# Nanobody design against a RelE/ParE family toxin

The target is a type II toxin-antitoxin system RelE/ParE family toxin from Flavobacteriaceae.

Target sequence: MEYQIQVAKEAEKDLSIAICHYKISGLEREFIEDFLYQISYLKSNPHLFQIRYRNVRKLHFNVFNYSIHYLIKGNIVYILRILSHRQEYLNKPNALKK

Starting nanobody, numbered sequentially along the chain: QVQLQESGGGLVQPGGSLRLSCSASGSNPDFKLMGWYRQALGKQRELVANIVSDGYTDYIDSVKGRFTISRDNAKNMVYLQMNSLKPEDTAVYFCNADEFDYKDLLNSPEYWGQGTQVTVSS

This is the structural model for those sequences.
């Protein structure tokens, strides 16, 4: 079964910011290729990774220190966020920061 | 058909300021990523600054604190405010725009202006 991918507006913003950042060092193509590899993996195997928080699953990039946060409903994979590990820490619930 | 037009270049003394402008026009001028590049005589074109439509910016180290990129999405304009100019900033400055289609990231169309000369004479 091949899943459909839908990218949330917040994830589109995350992606554009990351690409803008990596253009400065000339790594934007490699970043895009890592992202597209992960998307292709999610189309076939979205259930492989454990639920981390409130039905949200996480898939790490191969090369870059980023992760895709997503959920599955029916045959659709919803890409919610694309965050660096620093951005993930800043988005943790305050209870976990105590 | 997309067209980019730069303006605001010129001759300035060291320590001076210039403000470059770039207008984007055409059948679909909603660009997610825009930027400024420069090319000095005999050198390769280098990225100077870029900006995302939601306001995120980034710069090369040699211009941080001196240059500011901004955009006006309603007017389809991008600007580069250049302060504390140095002779090494002398170059032709090019406006760049990328449609940035997340559905086809590796094949998104990219557009360039004709360039505007900035000369900082010592």
């Amino acid at each position: 079964m091949e899943y459909q991918i839908q990218v949330a507006k917040e994830a589109e913003k995350d992606l554009s910011i990351a690409i803008c950042h990596y253009k400065i060092s000339g790594l934007e193509r490699e970043f895009i290729e890592d992202f597209l590899y992960q998307i292709s993996y999610l189309k076939s195997n979205p259930h492989l990774f454990q639920i981390r928080y409130r039905n949200v699953r996480k898939l790490h990039f191969n090369v870059f220190n980023y992760s895709i946060h997503y959920l599955i409903k029916g045959n659709i994979v919803y890409i919610l966020r694309i965050l660096s590990h620093r951005q993930e820490y800043l988005n943790k619930p305050n209870a976990l920061k105590k | 058909q997309v067209q980019l037009q730069e303006s605001g270049g010129g001759l300035v003394q060291p320590g001076g300021s210039l403000r470059l402008s770039c207008s984007a026009s055409g059948s679909n001028p909603d660009f997610k990523l825009m930027g400024w590049y420069r090319q000095a005589l005999g050198k390769q074109r280098e990225l100077v600054a870029n900006i995302v439509s939601d306001g995120y910016t980034d710069y090369i180290d040699s211009v941080k604190g001196r240059f500011t990129i901004s955009r006006d999405n309603a007017k389809n304009m991008v600007y580069l405010q250049m302060n504390s100019l140095k002779p090494e900033d002398t170059a032709v400055y090019f406006c760049n725009a990328d449609e940035f289609d997340y559905k086809d990231l590796l094949n998104s169309p990219e557009y360039w202006g004709q360039g505007t000369q900035v000369t900082v004479s010592s």

All structures and binding effects here are computed predictions, not laboratory measurements.

## 1. Tyr56 to Trp, Asp58 to Leu, Leu106 to Phe

In CDR2, Tyr56 rests against the target's Ile17 and Cys20, while Asp58 hydrogen-bonds to its His21 and touches Ile24. In CDR3, Leu106 meets the target's Arg29, Ile32, Glu33 and Leu36. Does this mutant gain or lose predicted affinity against the incumbent, the best design so far?

Result: It loses predicted affinity and cannot be placed reliably on the target. Larger rings or the loss of Asp58's hydrogen bond could be responsible, but the swaps cannot be separated.

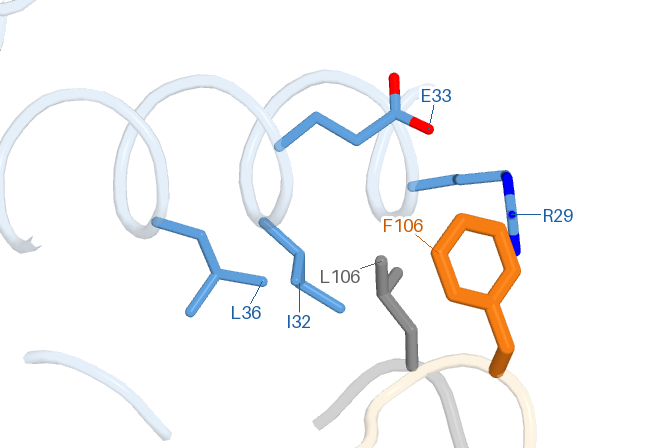
Leu106 to Phe overlaid on the incumbent's pose, with the old side chain gray, the new one orange and the target's Arg29, Ile32, Glu33 and Leu36 blue. Here and below, any dashes link polar atoms that lie close in one sampled model; the discussion ignores those that don't recur across predictions.

## 2. Lys103 to Arg

Lys103 in CDR3 has no lasting contact with the target. Which is predicted to bind more strongly, mutant or incumbent?

Result: Neither; they look equivalent, and the incumbent stays. Arginine keeps the positive charge and also stays clear of the target, which probably explains the tie. Leu106 loses its contact with the target's Glu33.

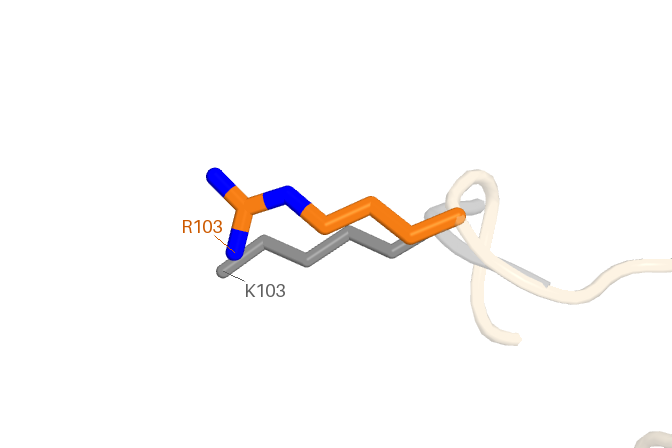
Lys103 to Arg, with no target residue near enough to draw.

## 3. Leu105 to Tyr

Leu105 in CDR3 lies against the target's hydrophobic Ile32 and Phe35. Does tyrosine leave the target more firmly bound in the model?

Result: No, less firmly. The mutant has no dependable pose. The larger ring may be hard to accommodate with the loop as it stands in this design.

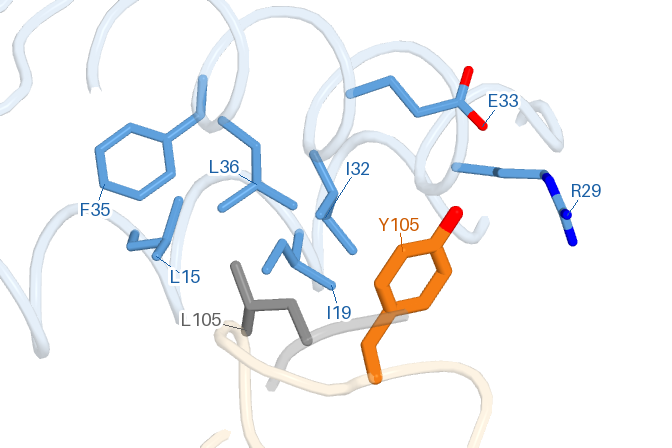
Leu105 to Tyr among target residues including Leu15, Ile32 and Phe35.

## 4. Ile51 to Met, Val52 to Ala, Leu105 to Glu

In CDR2, Ile51 grazes the target's Cys20, and Val52 sits against its Ser16 and Cys20. Leu105 touches the target's Ile32 and Phe35. Is this mutant expected to keep, gain or lose binding?

Result: It is likely to lose binding, and its placement is uncertain. A charge facing hydrophobic residues is a plausible cause, although alanine also removes packing surface and no swap is isolated.

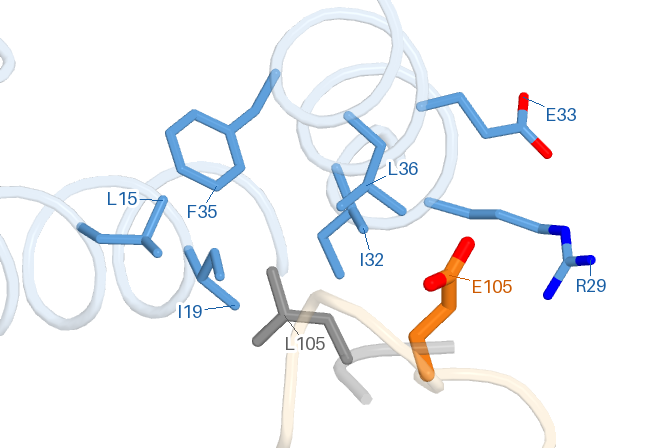
Leu105 to Glu overlaid on the incumbent's pose, near the target's Leu15, Ile32 and Phe35.

## 5. Val52 to Thr

Val52 contacts Ser16 and Cys20 on a target helix. What does threonine do to predicted affinity?

Result: It raises it greatly, and this mutant becomes the incumbent. Thr52 touches the same residues, while Leu106 loses contact with the target's Glu33. Threonine has valine's branched shape with a hydroxyl replacing a methyl, which may suit the polar Ser16. No new hydrogen bond appears, however, so the contacts do not explain the size of the gain.

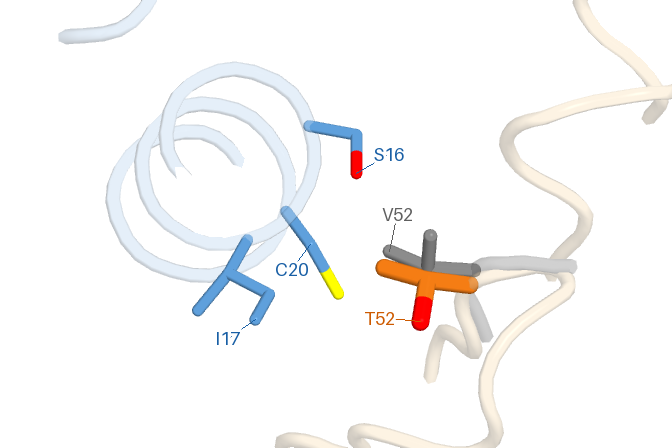
Val52 to Thr beside the target's Ser16, Ile17 and Cys20.

## 6. Asp58 to Met

Asp58 hydrogen-bonds to the target's His21 and leans on its Ile24. Is the mutant a stronger or weaker predicted binder than the incumbent?

Result: Much weaker, with no trustworthy pose. Methionine could in principle pack against Ile24, but it is a poor hydrogen-bond partner. The polar link to His21 probably helps position CDR2.

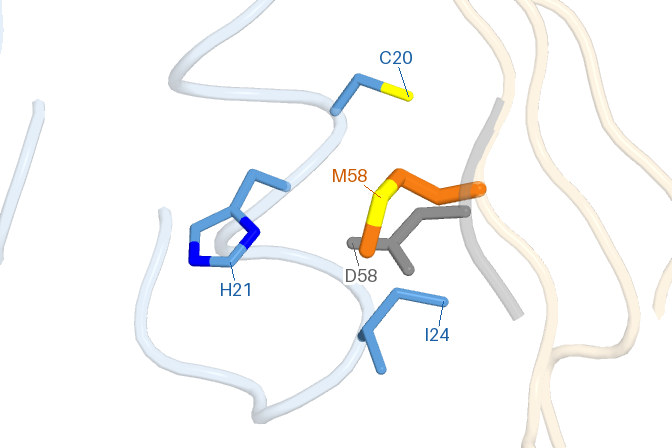
Asp58 to Met beside the target's Cys20, His21 and Ile24.

## 7. Ile51 to Leu

Ile51 only brushes the target's Cys20. Does the mutant gain or lose predicted affinity?

Result: Neither; it is about unchanged, and the incumbent stays. Leu51 makes the same faint contact. Exchanging similar hydrophobic side chains probably matters little at so marginal a position.

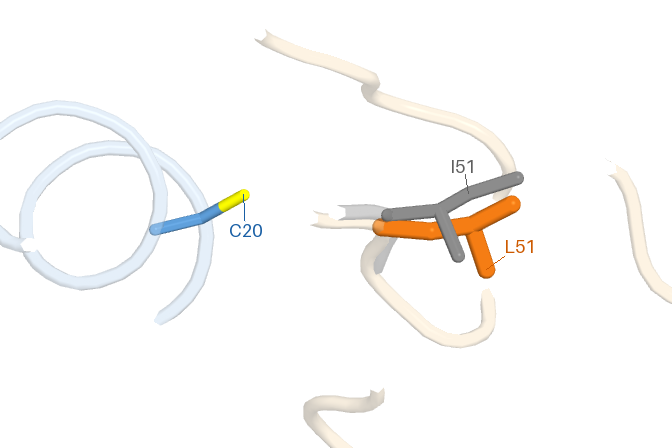
Ile51 to Leu near the target's Cys20.

## 8. Tyr102 to Gly

Tyr102 in CDR3 lies against Val7 on a target strand and Glu12 on a target helix. Which binds more strongly in the model, mutant or incumbent?

Result: They look equivalent, so Tyr102 stays. Glycine makes no steady contact, while Leu106 regains the target's Glu33. Losing a whole ring at no evident cost suggests that tyrosine contributes little here, or that the loop compensates.

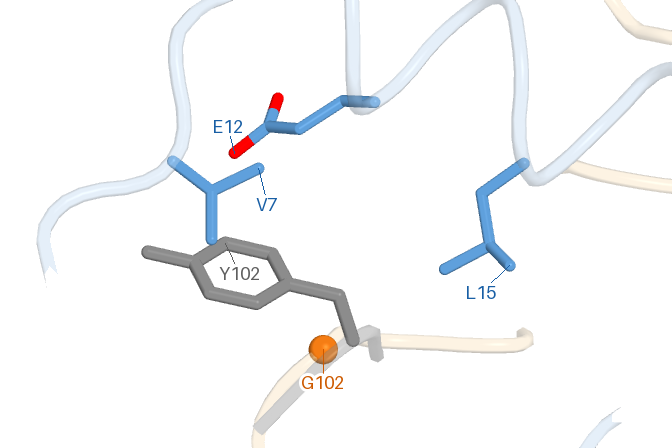
Tyr102 to Gly near the target's Val7, Glu12 and Leu15.

## 9. Leu33 to Gln

Leu33 in CDR1 packs against the target's Cys20 and Lys23. Is the target predicted to be held more firmly with glutamine?

Result: No, less firmly. Gln33 still touches Cys20 and forms hydrogen bonds to the target's Lys23 and the backbone of Ser16. These may not repay the cost of stripping water from an amide and giving up leucine's hydrophobic packing.

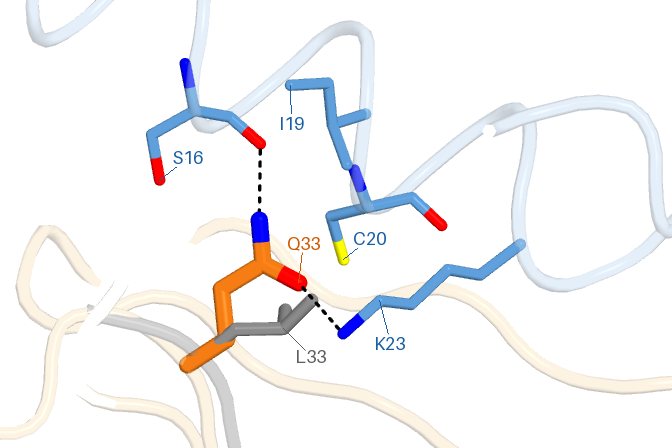
Leu33 to Gln beside the target's Ser16, Ile19, Cys20 and Lys23.

## 10. Tyr56 to Met

In the incumbent, Tyr56 covers the target's Ile17, Cys20 and His21. Should the mutant keep, gain or lose binding?

Result: It is predicted to lose a great deal, and no reliable pose emerges. A flexible methionine probably cannot reproduce the way tyrosine's flat ring fits this helix surface.

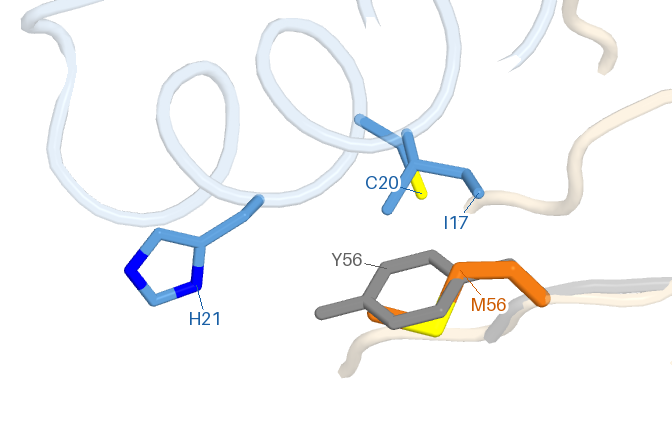
Tyr56 to Met beside the target's Ile17, Cys20 and His21.

## 11. Leu105 to Thr

Leu105 now touches the target's Leu15 as well as Ile32 and Phe35. What does threonine do to computed affinity?

Result: It lowers it sharply, leaving the binding pose uncertain. Threonine is shorter, partly polar and branched next to the backbone, so it likely fills this hydrophobic patch poorly.

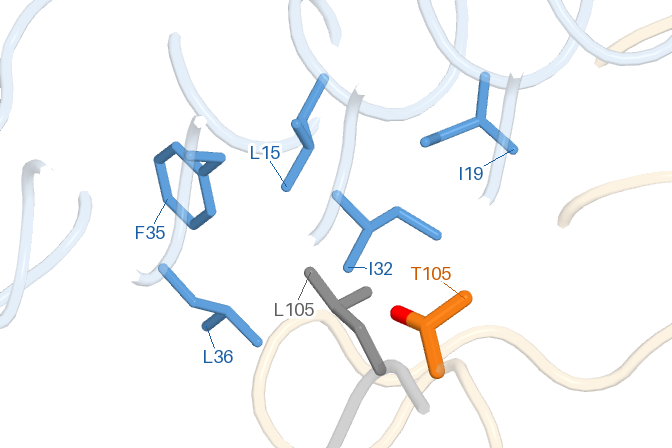
Leu105 to Thr among target residues including Leu15, Ile32 and Phe35.

## 12. Asp54 to Ser, Tyr102 to Trp, Lys103 to Arg

Asp54 in CDR2 rests against the target's Lys13, Tyr102 meets its Val7 and Glu12, and Lys103 has no steady partner. Is this mutant predicted to be stronger or weaker than the incumbent?

Result: Stronger, and all three swaps carry forward. Ser54 still touches Lys13, and Arg103 remains free. Trp102 keeps tyrosine's contacts and also reaches the target's Ile5. The broader ring may add useful hydrophobic packing on the strand, but no single swap can be credited.

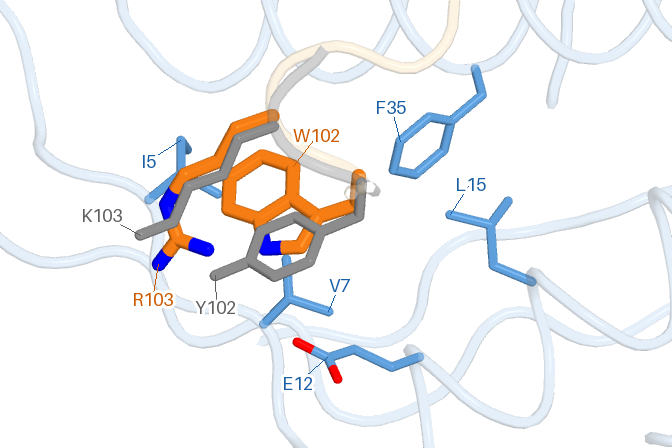
Tyr102 to Trp and Lys103 to Arg, with target residues including Ile5, Val7 and Glu12.

## 13. Leu105 to Tyr

In the new incumbent, Leu105 contacts the target's Ile32 and Phe35. Does tyrosine gain or lose predicted affinity in this setting?

Result: Neither, and Leu105 stays. Tyr105 lies against the target's Arg29 and Ile32, and other contacts shift. Trp102 trades the target's Ile5 and Glu12 for Leu15, Phe100 trades its Ser16 for Ile32, and Leu33 picks up its Ile19. This rearrangement may accommodate a swap that fared worse in mutant 3.

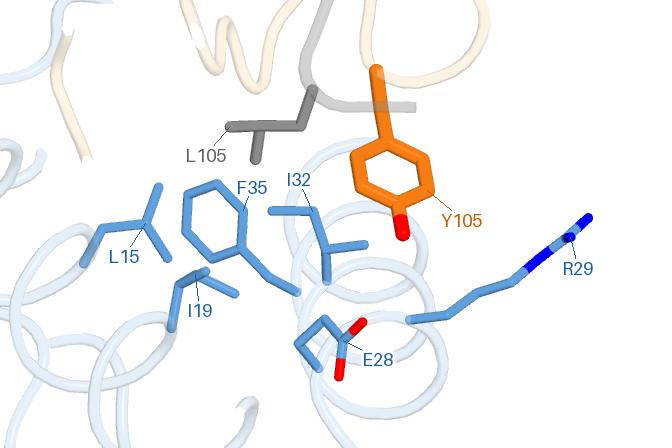
Leu105 to Tyr among target residues including Arg29, Ile32 and Phe35.

## 14. Lys32 to Pro

Lys32 in CDR1 makes no persistent contact with the target. Which ranks higher in predicted binding, mutant or incumbent?

Result: They look equivalent, and the incumbent stays. Pro32 skims the target's Ser16. Leu105 gains the target's Leu15, while Glu110 loses its salt bridge to the target's Lys23. These changes may offset each other, or simply matter little.

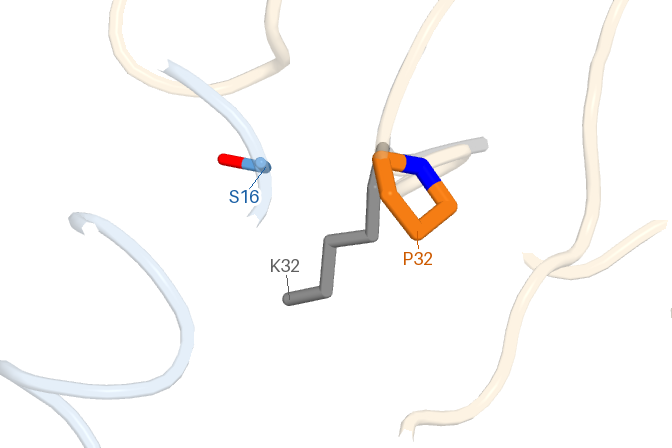
Lys32 to Pro near the target's Ser16.

## 15. Leu105 to Ile

Leu105 sits against the target's Ile32 and Phe35. Does its isomer hold the target more firmly in the model?

Result: No, less firmly. Ile105 touches the same residues, and Trp102 even gains a hydrogen bond to the target's Glu12, so the contacts do not explain the loss. Branching next to the backbone, shared with threonine, may suit this loop position poorly.

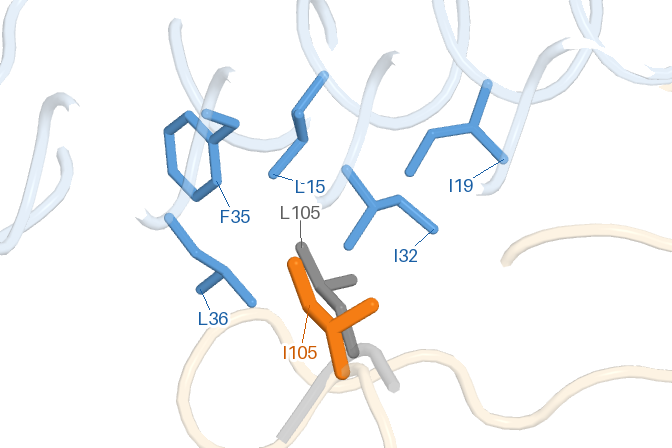
Leu105 to Ile among target residues including Leu15, Ile32 and Phe35.

## 16. Ser54 to Gln, Asp58 to Ser, Tyr59 to Trp

In CDR2, Ser54 touches the target's Lys13, Asp58 hydrogen-bonds to its His21 and contacts Ile24, and Tyr59 grazes that same isoleucine. Is the mutant expected to keep, gain or lose binding?

Result: It is likely to lose binding. Gln54 and Trp59 keep their predecessors' contacts. Ser58 still touches Ile24 but bonds to the backbone of the target's Cys20 instead of His21. Leu105 gains the target's Leu15, and Asp98 in CDR3 loses a salt bridge to its Lys23. The lost polar links may matter, though the swaps are not tested separately.

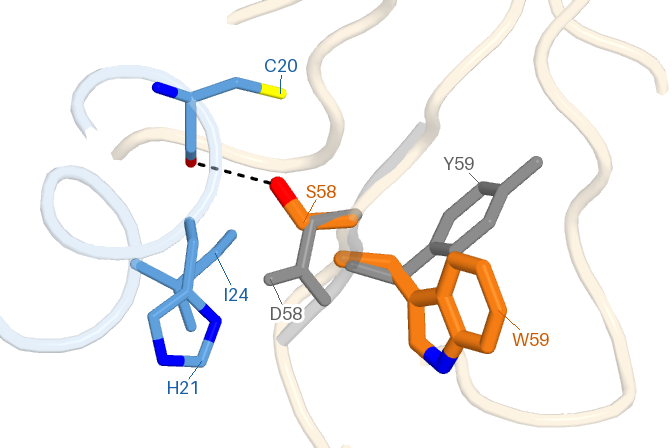
Asp58 to Ser and Tyr59 to Trp near the target's Cys20, His21 and Ile24.

## 17. Phe100 to Val

Phe100 in CDR3 presses against the target's Leu15, Ser16 and Ile19. What does valine do to predicted affinity?

Result: It raises it, and this mutant becomes the incumbent. Val100 only just reaches Ile19, but Trp102 gains a hydrogen bond to the target's Glu12, and Leu105 gains its Leu15. Removing the ring may let the loop settle better. Both contacts also appear separately in mutants predicted to be weaker, so neither guarantees a gain.

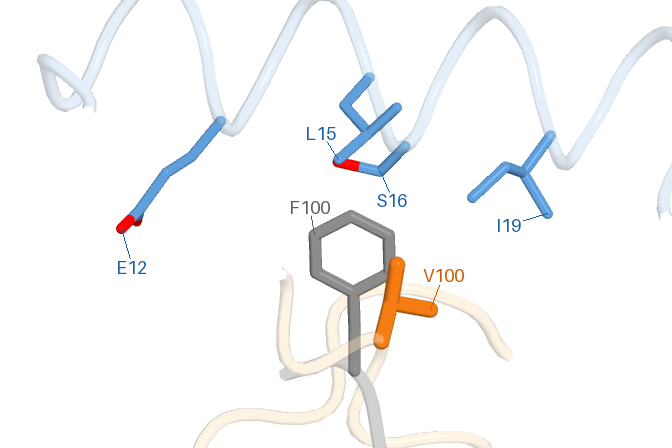
Phe100 to Val beside the target's Glu12, Leu15, Ser16 and Ile19.

## 18. Glu99 to Thr

Glu99 in CDR3 has no regular partner on the target. Is the mutant a stronger or weaker binder in the model?

Result: Neither; it is about on par, and Glu99 stays. Thr99 also makes no steady contact, suggesting that the negative charge here does little for binding.

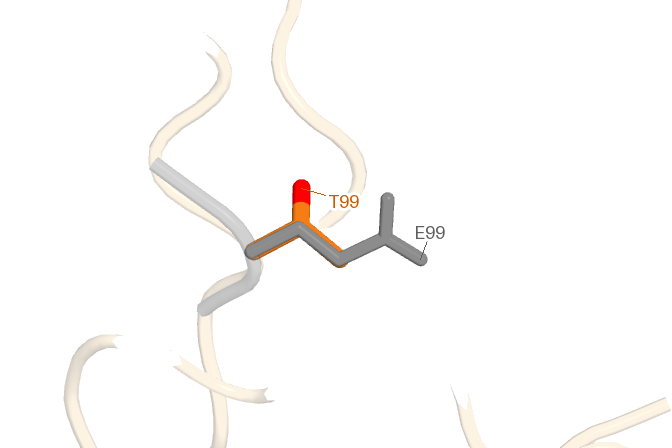
Glu99 to Thr, with no target residue within drawing range.

## 19. Leu105 to Val

Leu105 nestles against the target's Leu15, Ile32 and Phe35. Does valine gain or lose predicted affinity?

Result: It loses a great deal. Val105 keeps Ile32 and touches the target's Leu36 but gives up Leu15 and Phe35, and Trp102 loses its hydrogen bond to the target's Glu12. Like threonine, valine is probably too short and branched too near the backbone.

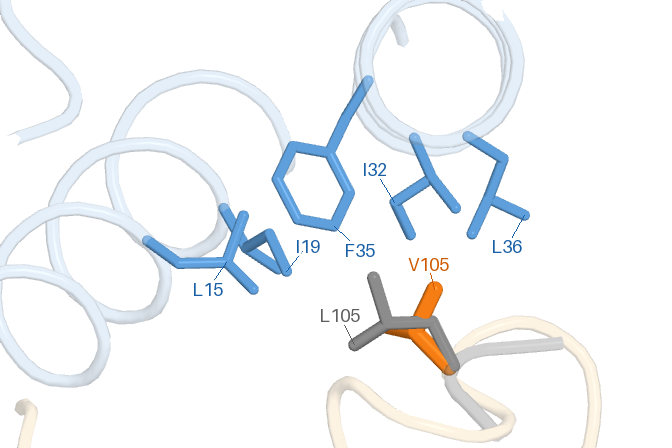
Leu105 to Val among the target's Leu15, Ile19, Ile32, Phe35 and Leu36.

## What this target wants from a binder

The best design is mutant 17, which carries Val52 to Thr, Asp54 to Ser, Phe100 to Val, Tyr102 to Trp and Lys103 to Arg. It is predicted to bind far better than the starting nanobody, with moderate confidence in the modelled interface.

Final sequence: QVQLQESGGGLVQPGGSLRLSCSASGSNPDFKLMGWYRQALGKQRELVANITSSGYTDYIDSVKGRFTISRDNAKNMVYLQMNSLKPEDTAVYFCNADEVDWRDLLNSPEYWGQGTQVTVSS

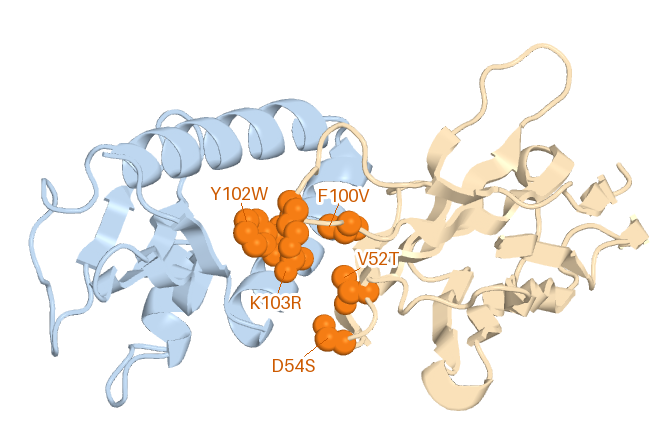
The final complex, with the target pale blue, the binder pale orange and the side chains that differ from the start as orange spheres.

Along the target helix bearing Cys20, the predictions favor hydrophobic Leu33, small and polar Thr52, aromatic Tyr56, and Asp58 bonded to the target's His21. The binder's Asn50 bonds to the Cys20 backbone, its framework residues Leu47 and Ile60 cover the target's Ile24, and its Asp98 and Glu110 pair with the target's Lys23, although these positions are never varied.

In CDR3, the predictions favor leucine at 105, facing the target's Leu15, Ile32 and Phe35, with Leu106 packed alongside. Valine is preferred to phenylalanine at 100. Trp102 reaches the target's strand, but its benefit is not isolated. Binder positions 32, 51, 99 and 103 tolerate the single swaps tried.

The predictions argue against glutamine at 33, methionine at 56 or 58, and threonine, valine or isoleucine at 105, where tyrosine at best breaks even. Extra hydrogen bonds or bulk do not by themselves improve predicted binding to this target.